The target is the plasmid maintenance system killer protein from an unclassified Candidatus Hydrogenedentes bacterium.

Target sequence: MHVEFANKTLREFYEDWKKVRRKWGNVVARKYVERINIIKSVRDFEELQLLPGLGVHKLIGDRKGSWAMKLTGQHRLIFSIQQEQFEIVLVEEVSKHYDG

Starting nanobody, numbered sequentially like the target: QVQLQESGGGLVQPGGSLRLSCIASGRTSSIFAVGWFRQVPGKERTFVSGISLSGGTTYYVNSVKGRFTISRDRAKNTVYLQMNSLKPEDTAVYYCAAMLPGKDWDYWGQGTQVTVSS

Every structure here is predicted, and every binding outcome is computed from those structures rather than measured.

## Design 1: S54K and Y59H

Do the binder replacements S54K and Y59H together tend to improve or spoil predicted binding? They tend to improve it, and this design becomes the current lead.

Both sit in the binder's CDR2 loop. Y59 rests against target E47 and L51, and H59 keeps both contacts while adding a hydrogen bond to E47. K54 gives up serine's hydrogen bond to target E46 and only grazes that residue. Nearby, binder S52 gains packing against target E46, and binder T57 a hydrogen bond to target D44. Histidine plausibly suits this partly acidic, partly hydrophobic patch, but the pair alone cannot show which replacement helps.

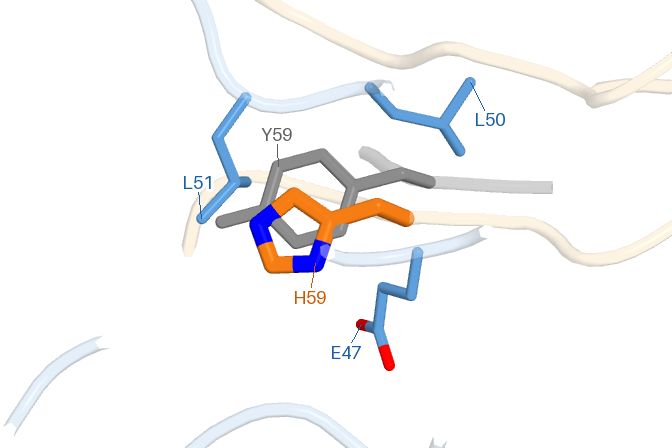
Binder Y59H beside target E47, L50 and L51, with the old side chain gray, the new one orange and target residues blue. Each close-up shows one of several predicted models, with close polar atoms joined by dashes; some don't hold up in repeat predictions, and the text doesn't count them.

## Design 2: G56P

Is G56P bad news for predicted binding? Yes, it suffers, and the current lead stays.

This CDR2 position only brushes target E46, whether as glycine or proline. The losses lie elsewhere: binder S52 stops packing against target E46, binder G55 loses its backbone hydrogen bond to that residue, and binder W105 loses its bond to the backbone of target L50. Proline's rigid ring may reshape the loop and shift the fit.

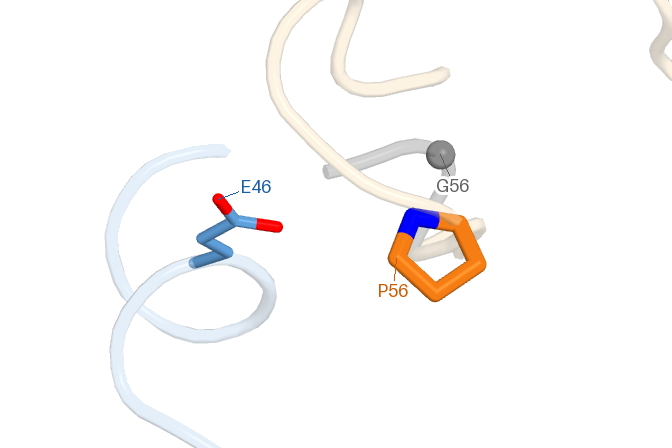
Binder G56P beside target E46.

## Design 3: D104Y

Is D104Y a replacement one would regret ordering? Probably, since predicted binding gets worse, so D104 stays.

In CDR3, D104 scarcely reaches target G53. Tyrosine hydrogen-bonds to that residue's backbone and lies against target G55, while binder T57 gains contact with target L50. However, binder F37 leaves target P52, and binder T57 and T58 lose their hydrogen bonds to target D44 and R43, respectively. The large ring seems to win local contacts at the expense of the wider interface.

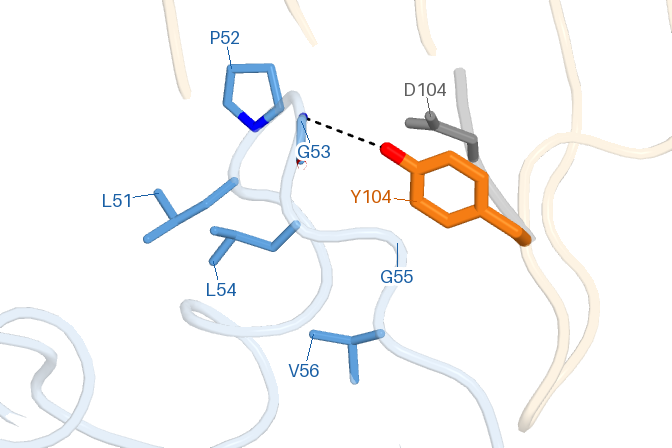
Binder D104Y beside the target stretch from L51 to V56.

## Design 4: G55L and D104S

Is the design with G55L and D104S an improvement over the current lead? No, it is a large step backward in predicted binding, and neither replacement is kept.

In the lead, the backbone of binder G55 in CDR2 hydrogen-bonds to target E46, while binder D104 just skims target G53. The new design cannot be placed reliably on the target, so its contacts are unknown. Leucine may disturb a turn that needs glycine, though either replacement could be responsible.

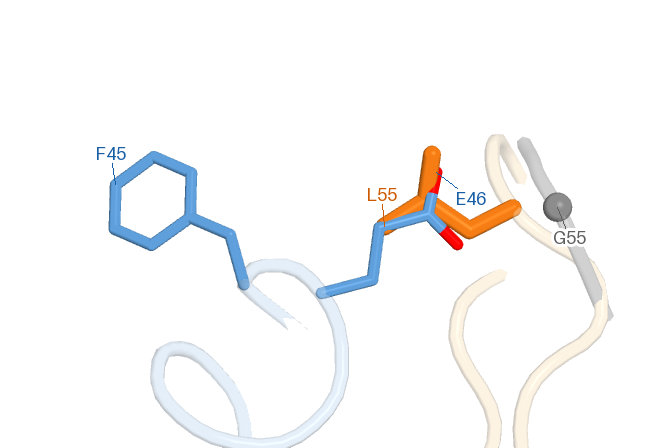
Binder G55L, laid onto the earlier design's pose, beside target F45 and E46.

## Design 5: G55D

If G55D were adopted, would it be worth keeping? No, predicted binding declines sharply.

Replacing this binder glycine alone, whose backbone bonds to target E46, is enough to leave no dependable model of the complex. Aspartate would bring negative charge near target D44 and E46. An explanation that also covers leucine is that the turn needs glycine's small size or backbone freedom.

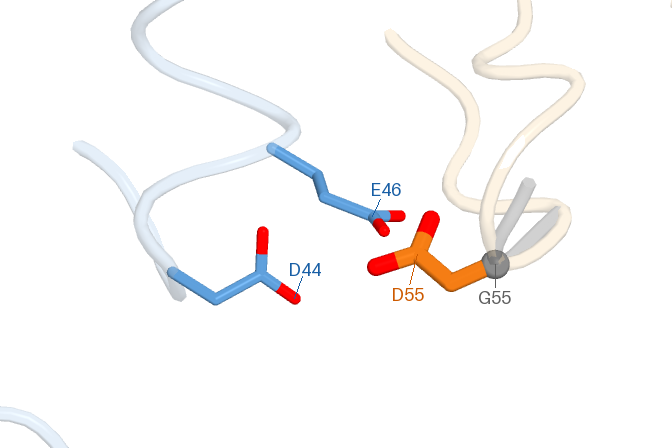
Binder G55D, laid onto the earlier design's pose, beside target D44 and E46.

## Design 6: F32P

Is any binding penalty predicted for F32P? Yes, a heavy one, so F32 stays.

In CDR1, the ring of F32 lies against target E46 and Q49. With proline, the binder's placement becomes uncertain. Proline both removes the aromatic surface and constrains the backbone, and either effect could explain the loss.

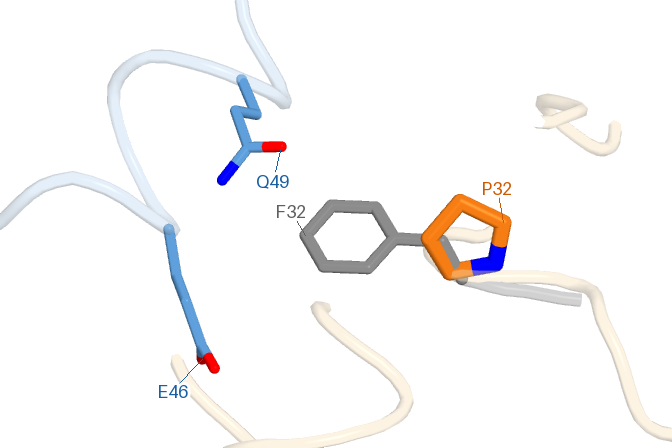
Binder F32P, overlaid on the earlier design's pose, beside target E46 and Q49.

## Design 7: A33K and G102Q

Do A33K and G102Q together tend to improve or spoil predicted binding? They spoil it badly, and the current lead stands.

Binder A33 in CDR1 lightly touches target L50, and binder G102 in CDR3 lightly touches target V56 and H57. With longer side chains at both, no trustworthy arrangement emerges. A charged lysine may fit poorly beside the target's leucine, but this design cannot separate the two effects.

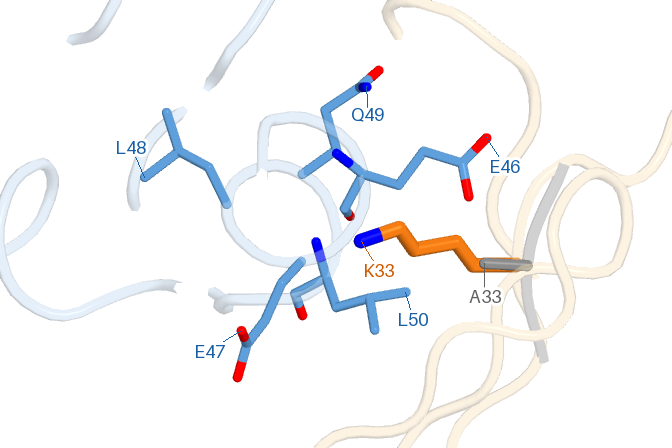
Binder A33K, laid onto the earlier design's pose, beside target E46 through L50.

## Design 8: T58S and G102R

Are T58S and G102R bad news for predicted binding? Yes, it suffers greatly, and both are dropped.

In the lead, binder T58 in CDR2 hydrogen-bonds through its backbone to target R43, and binder G102 grazes target V56 and H57. The new complex is too uncertain to read. Serine could in principle keep a backbone bond, and arginine might be unwelcome near target K58, but neither replacement is tested alone.

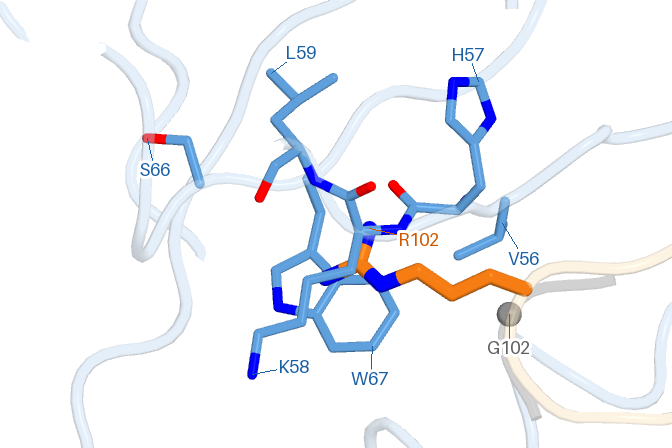
Binder G102R, overlaid on the earlier design's pose, near target V56, H57, K58 and W67.

## Design 9: T57I

Would one regret ordering T57I? Probably, as binding is expected to get worse, so T57 stays.

This CDR2 threonine hydrogen-bonds to target D44 and E46 and nestles against target E46 and E47. Isoleucine touches all three but makes neither bond. The acidic patch appears to prefer a hydroxyl to a purely hydrocarbon side chain.

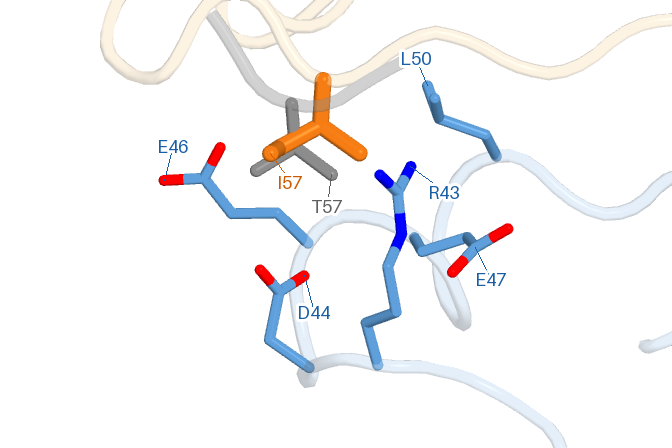
Binder T57I among target R43, D44, E46, E47 and L50.

## Design 10: H59Y

Is H59Y an improvement over the current lead? No, it is a step backward in predicted binding.

The restored tyrosine leans on target L50 and L51, losing histidine's hydrogen bond and packing with target E47. Binder T57 and W105 also lose hydrogen bonds to target D44 and L50, respectively, and binder M99 leaves target Q49. Because binder K54 is still present, this reversal isolates position 59 and shows that histidine itself contributes to the lead.

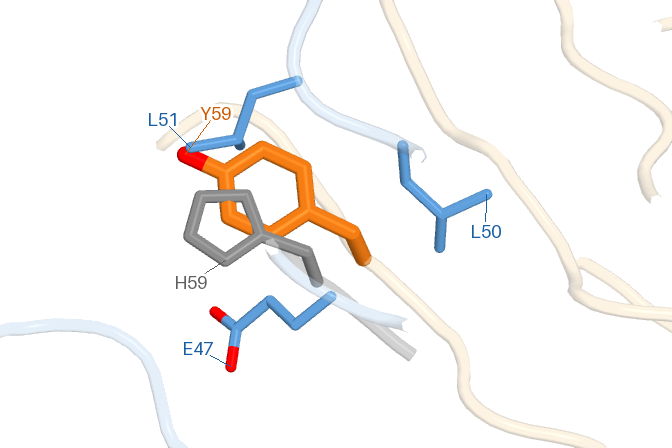
Binder H59Y beside target E47, L50 and L51.

## Design 11: H59I

If H59I were adopted, would it be worth keeping? No, modelled binding declines with it.

Isoleucine sits against target E47, L50 and L51 but cannot make histidine's hydrogen bond to E47. The bond from binder T57 to target D44 also disappears. As with tyrosine, contact with the leucines seems not to make up for the missing polar interaction.

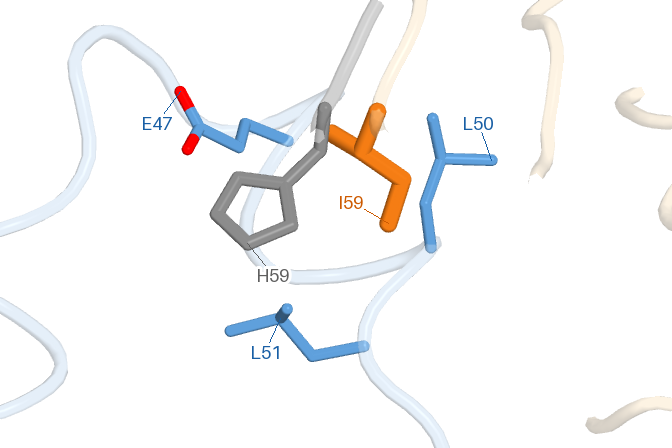
Binder H59I beside target E47, L50 and L51.

## Design 12: T57K and M99L

Is any binding penalty expected from T57K with M99L? Yes, a large one, and neither is kept.

In the lead, binder T57 bonds to target D44 and E46, and binder M99 in CDR3 rests on target Q49. The new design has no reliable docking arrangement. Lysine's charge looks suited to the acidic patch, but it may be too long for threonine's place. M99L could also be responsible.

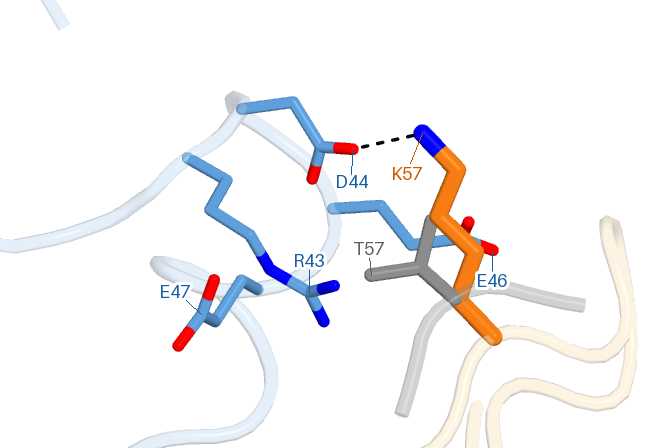
Binder T57K beside target R43, D44, E46 and E47.

## Design 13: H59N

Does H59N tend to improve or spoil predicted binding? It spoils it severely, so H59 stays.

Asparagine can donate a hydrogen bond, yet the binder no longer settles convincingly on the target. Together with the tyrosine and isoleucine results, this suggests that position 59 needs both a well-placed donor for target E47 and enough bulk to meet target L51, as histidine provides.

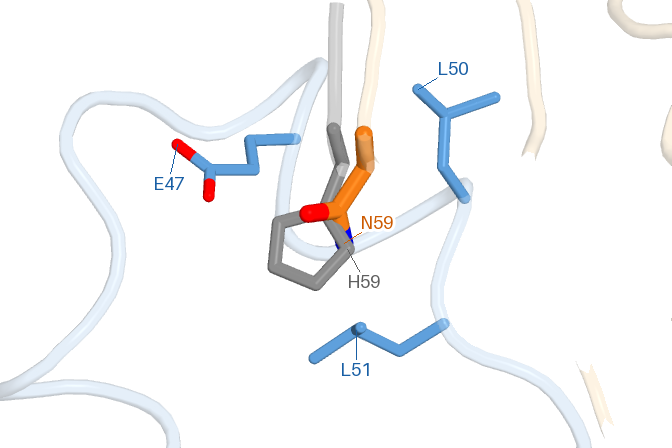
Binder H59N beside target E47, L50 and L51.

## Design 14: G102Q

Is G102Q on its own bad news? No, it is good news: predicted binding rises, and this design becomes the current lead.

Where glycine only skims target V56 and H57, glutamine reaches from CDR3 to hydrogen-bond with the backbone of target K58 and lie against target W67. These gains apparently outweigh two losses, the bond from binder T57 to target D44 and the contact of binder M99 with target Q49. The setback in design 7 therefore points to A33K, alone or in combination.

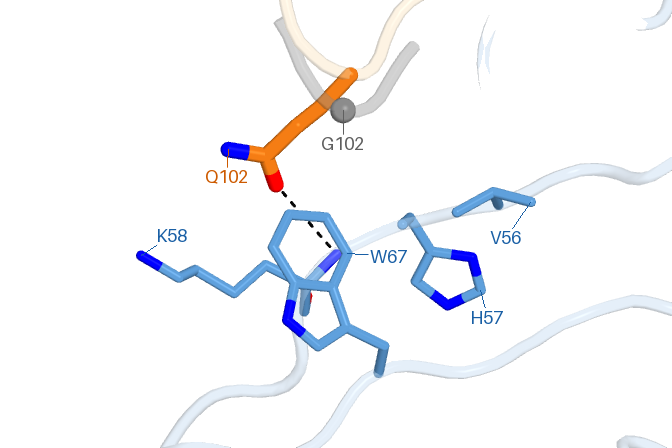
Binder G102Q beside target V56, H57, K58 and W67.

## Design 15: G55D

With binder Q102 in place, would one regret ordering G55D? Probably, because predicted binding gets far worse, so G55 stays.

Glycine's backbone bonds to target E46 in this lead too, and aspartate again leaves the complex unresolved. The repeat supports a local need for glycine that the improved CDR3 cannot offset.

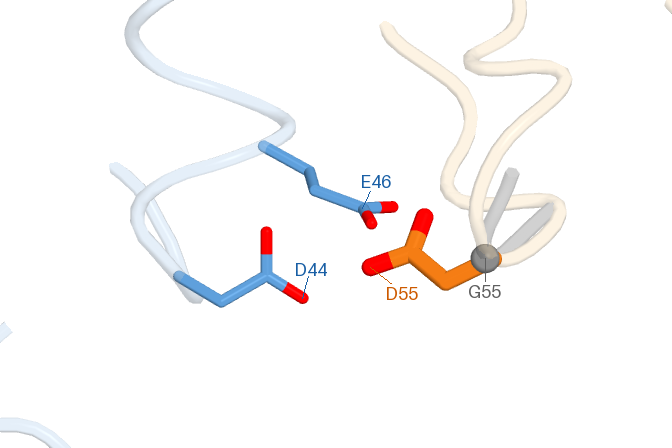
Binder G55D, overlaid on the earlier design's pose, beside target D44 and E46.

## Design 16: W105Y

Is W105Y an improvement over the current lead? Yes, predicted binding improves, and the replacement is kept.

In CDR3, tyrosine does what tryptophan does, hydrogen-bonding to the backbone of target L50 and covering target L50 and P52. Those contacts alone do not explain the gain. Elsewhere, binder T57 adds a backbone hydrogen bond to target E46, and binder D104 bonds to the backbone of target G53. The smaller ring may let the loops seat more closely.

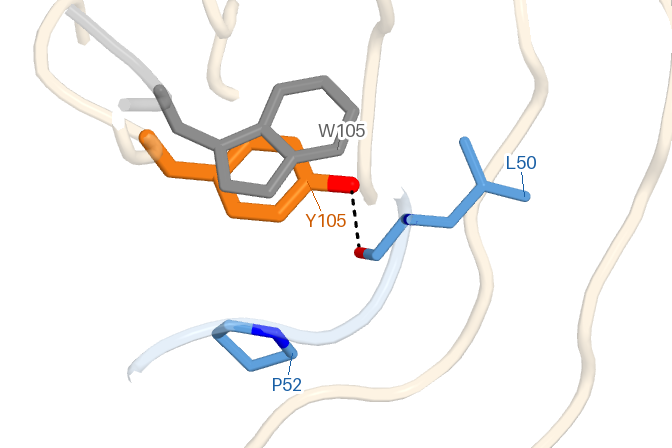
Binder W105Y beside target L50 and P52.

## What this target wants

Design 16 is the best overall. It carries S54K, Y59H, G102Q and W105Y, and is predicted to bind far better than the starting nanobody, with a confidently modelled interface.

Final sequence: QVQLQESGGGLVQPGGSLRLSCIASGRTSSIFAVGWFRQVPGKERTFVSGISLKGGTTHYVNSVKGRFTISRDRAKNTVYLQMNSLKPEDTAVYYCAAMLPQKDYDYWGQGTQVTVSS

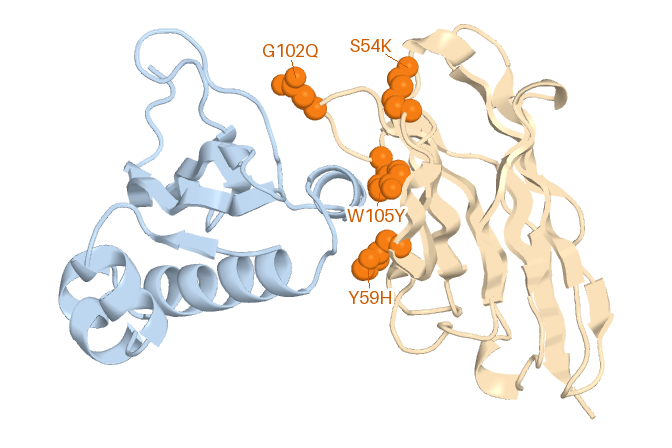
The whole final complex, with the target pale blue, the binder pale orange and the side chains that differ from the start as orange spheres.

The predictions favor a compact, polar CDR2 against target E46 and E47. Binder S52, T57 and the backbone of G55 hydrogen-bond to the first glutamate, while H59 bonds to the second and meets target L51. The backbone of binder T58 holds target R43. The contribution of binder K54 is never isolated.

They also favor aromatic binder residues nearby: F32 on target Q49, framework F37 and F47 on target P52, and tyrosine over tryptophan at 105 on target L50 and P52. In CDR3, Q102, D104 and Y105 all offer polar side chains to the target's backbone, with Q102 also reaching target H57 and W67.

In the binder, the predictions argue against replacing G55, proline at 32 or 56, isoleucine at 57, tyrosine at 104, and tyrosine, isoleucine or asparagine at 59. A33K is suspect, while T58S with G102R and T57K with M99L are disfavored as pairs, without a clear individual cause.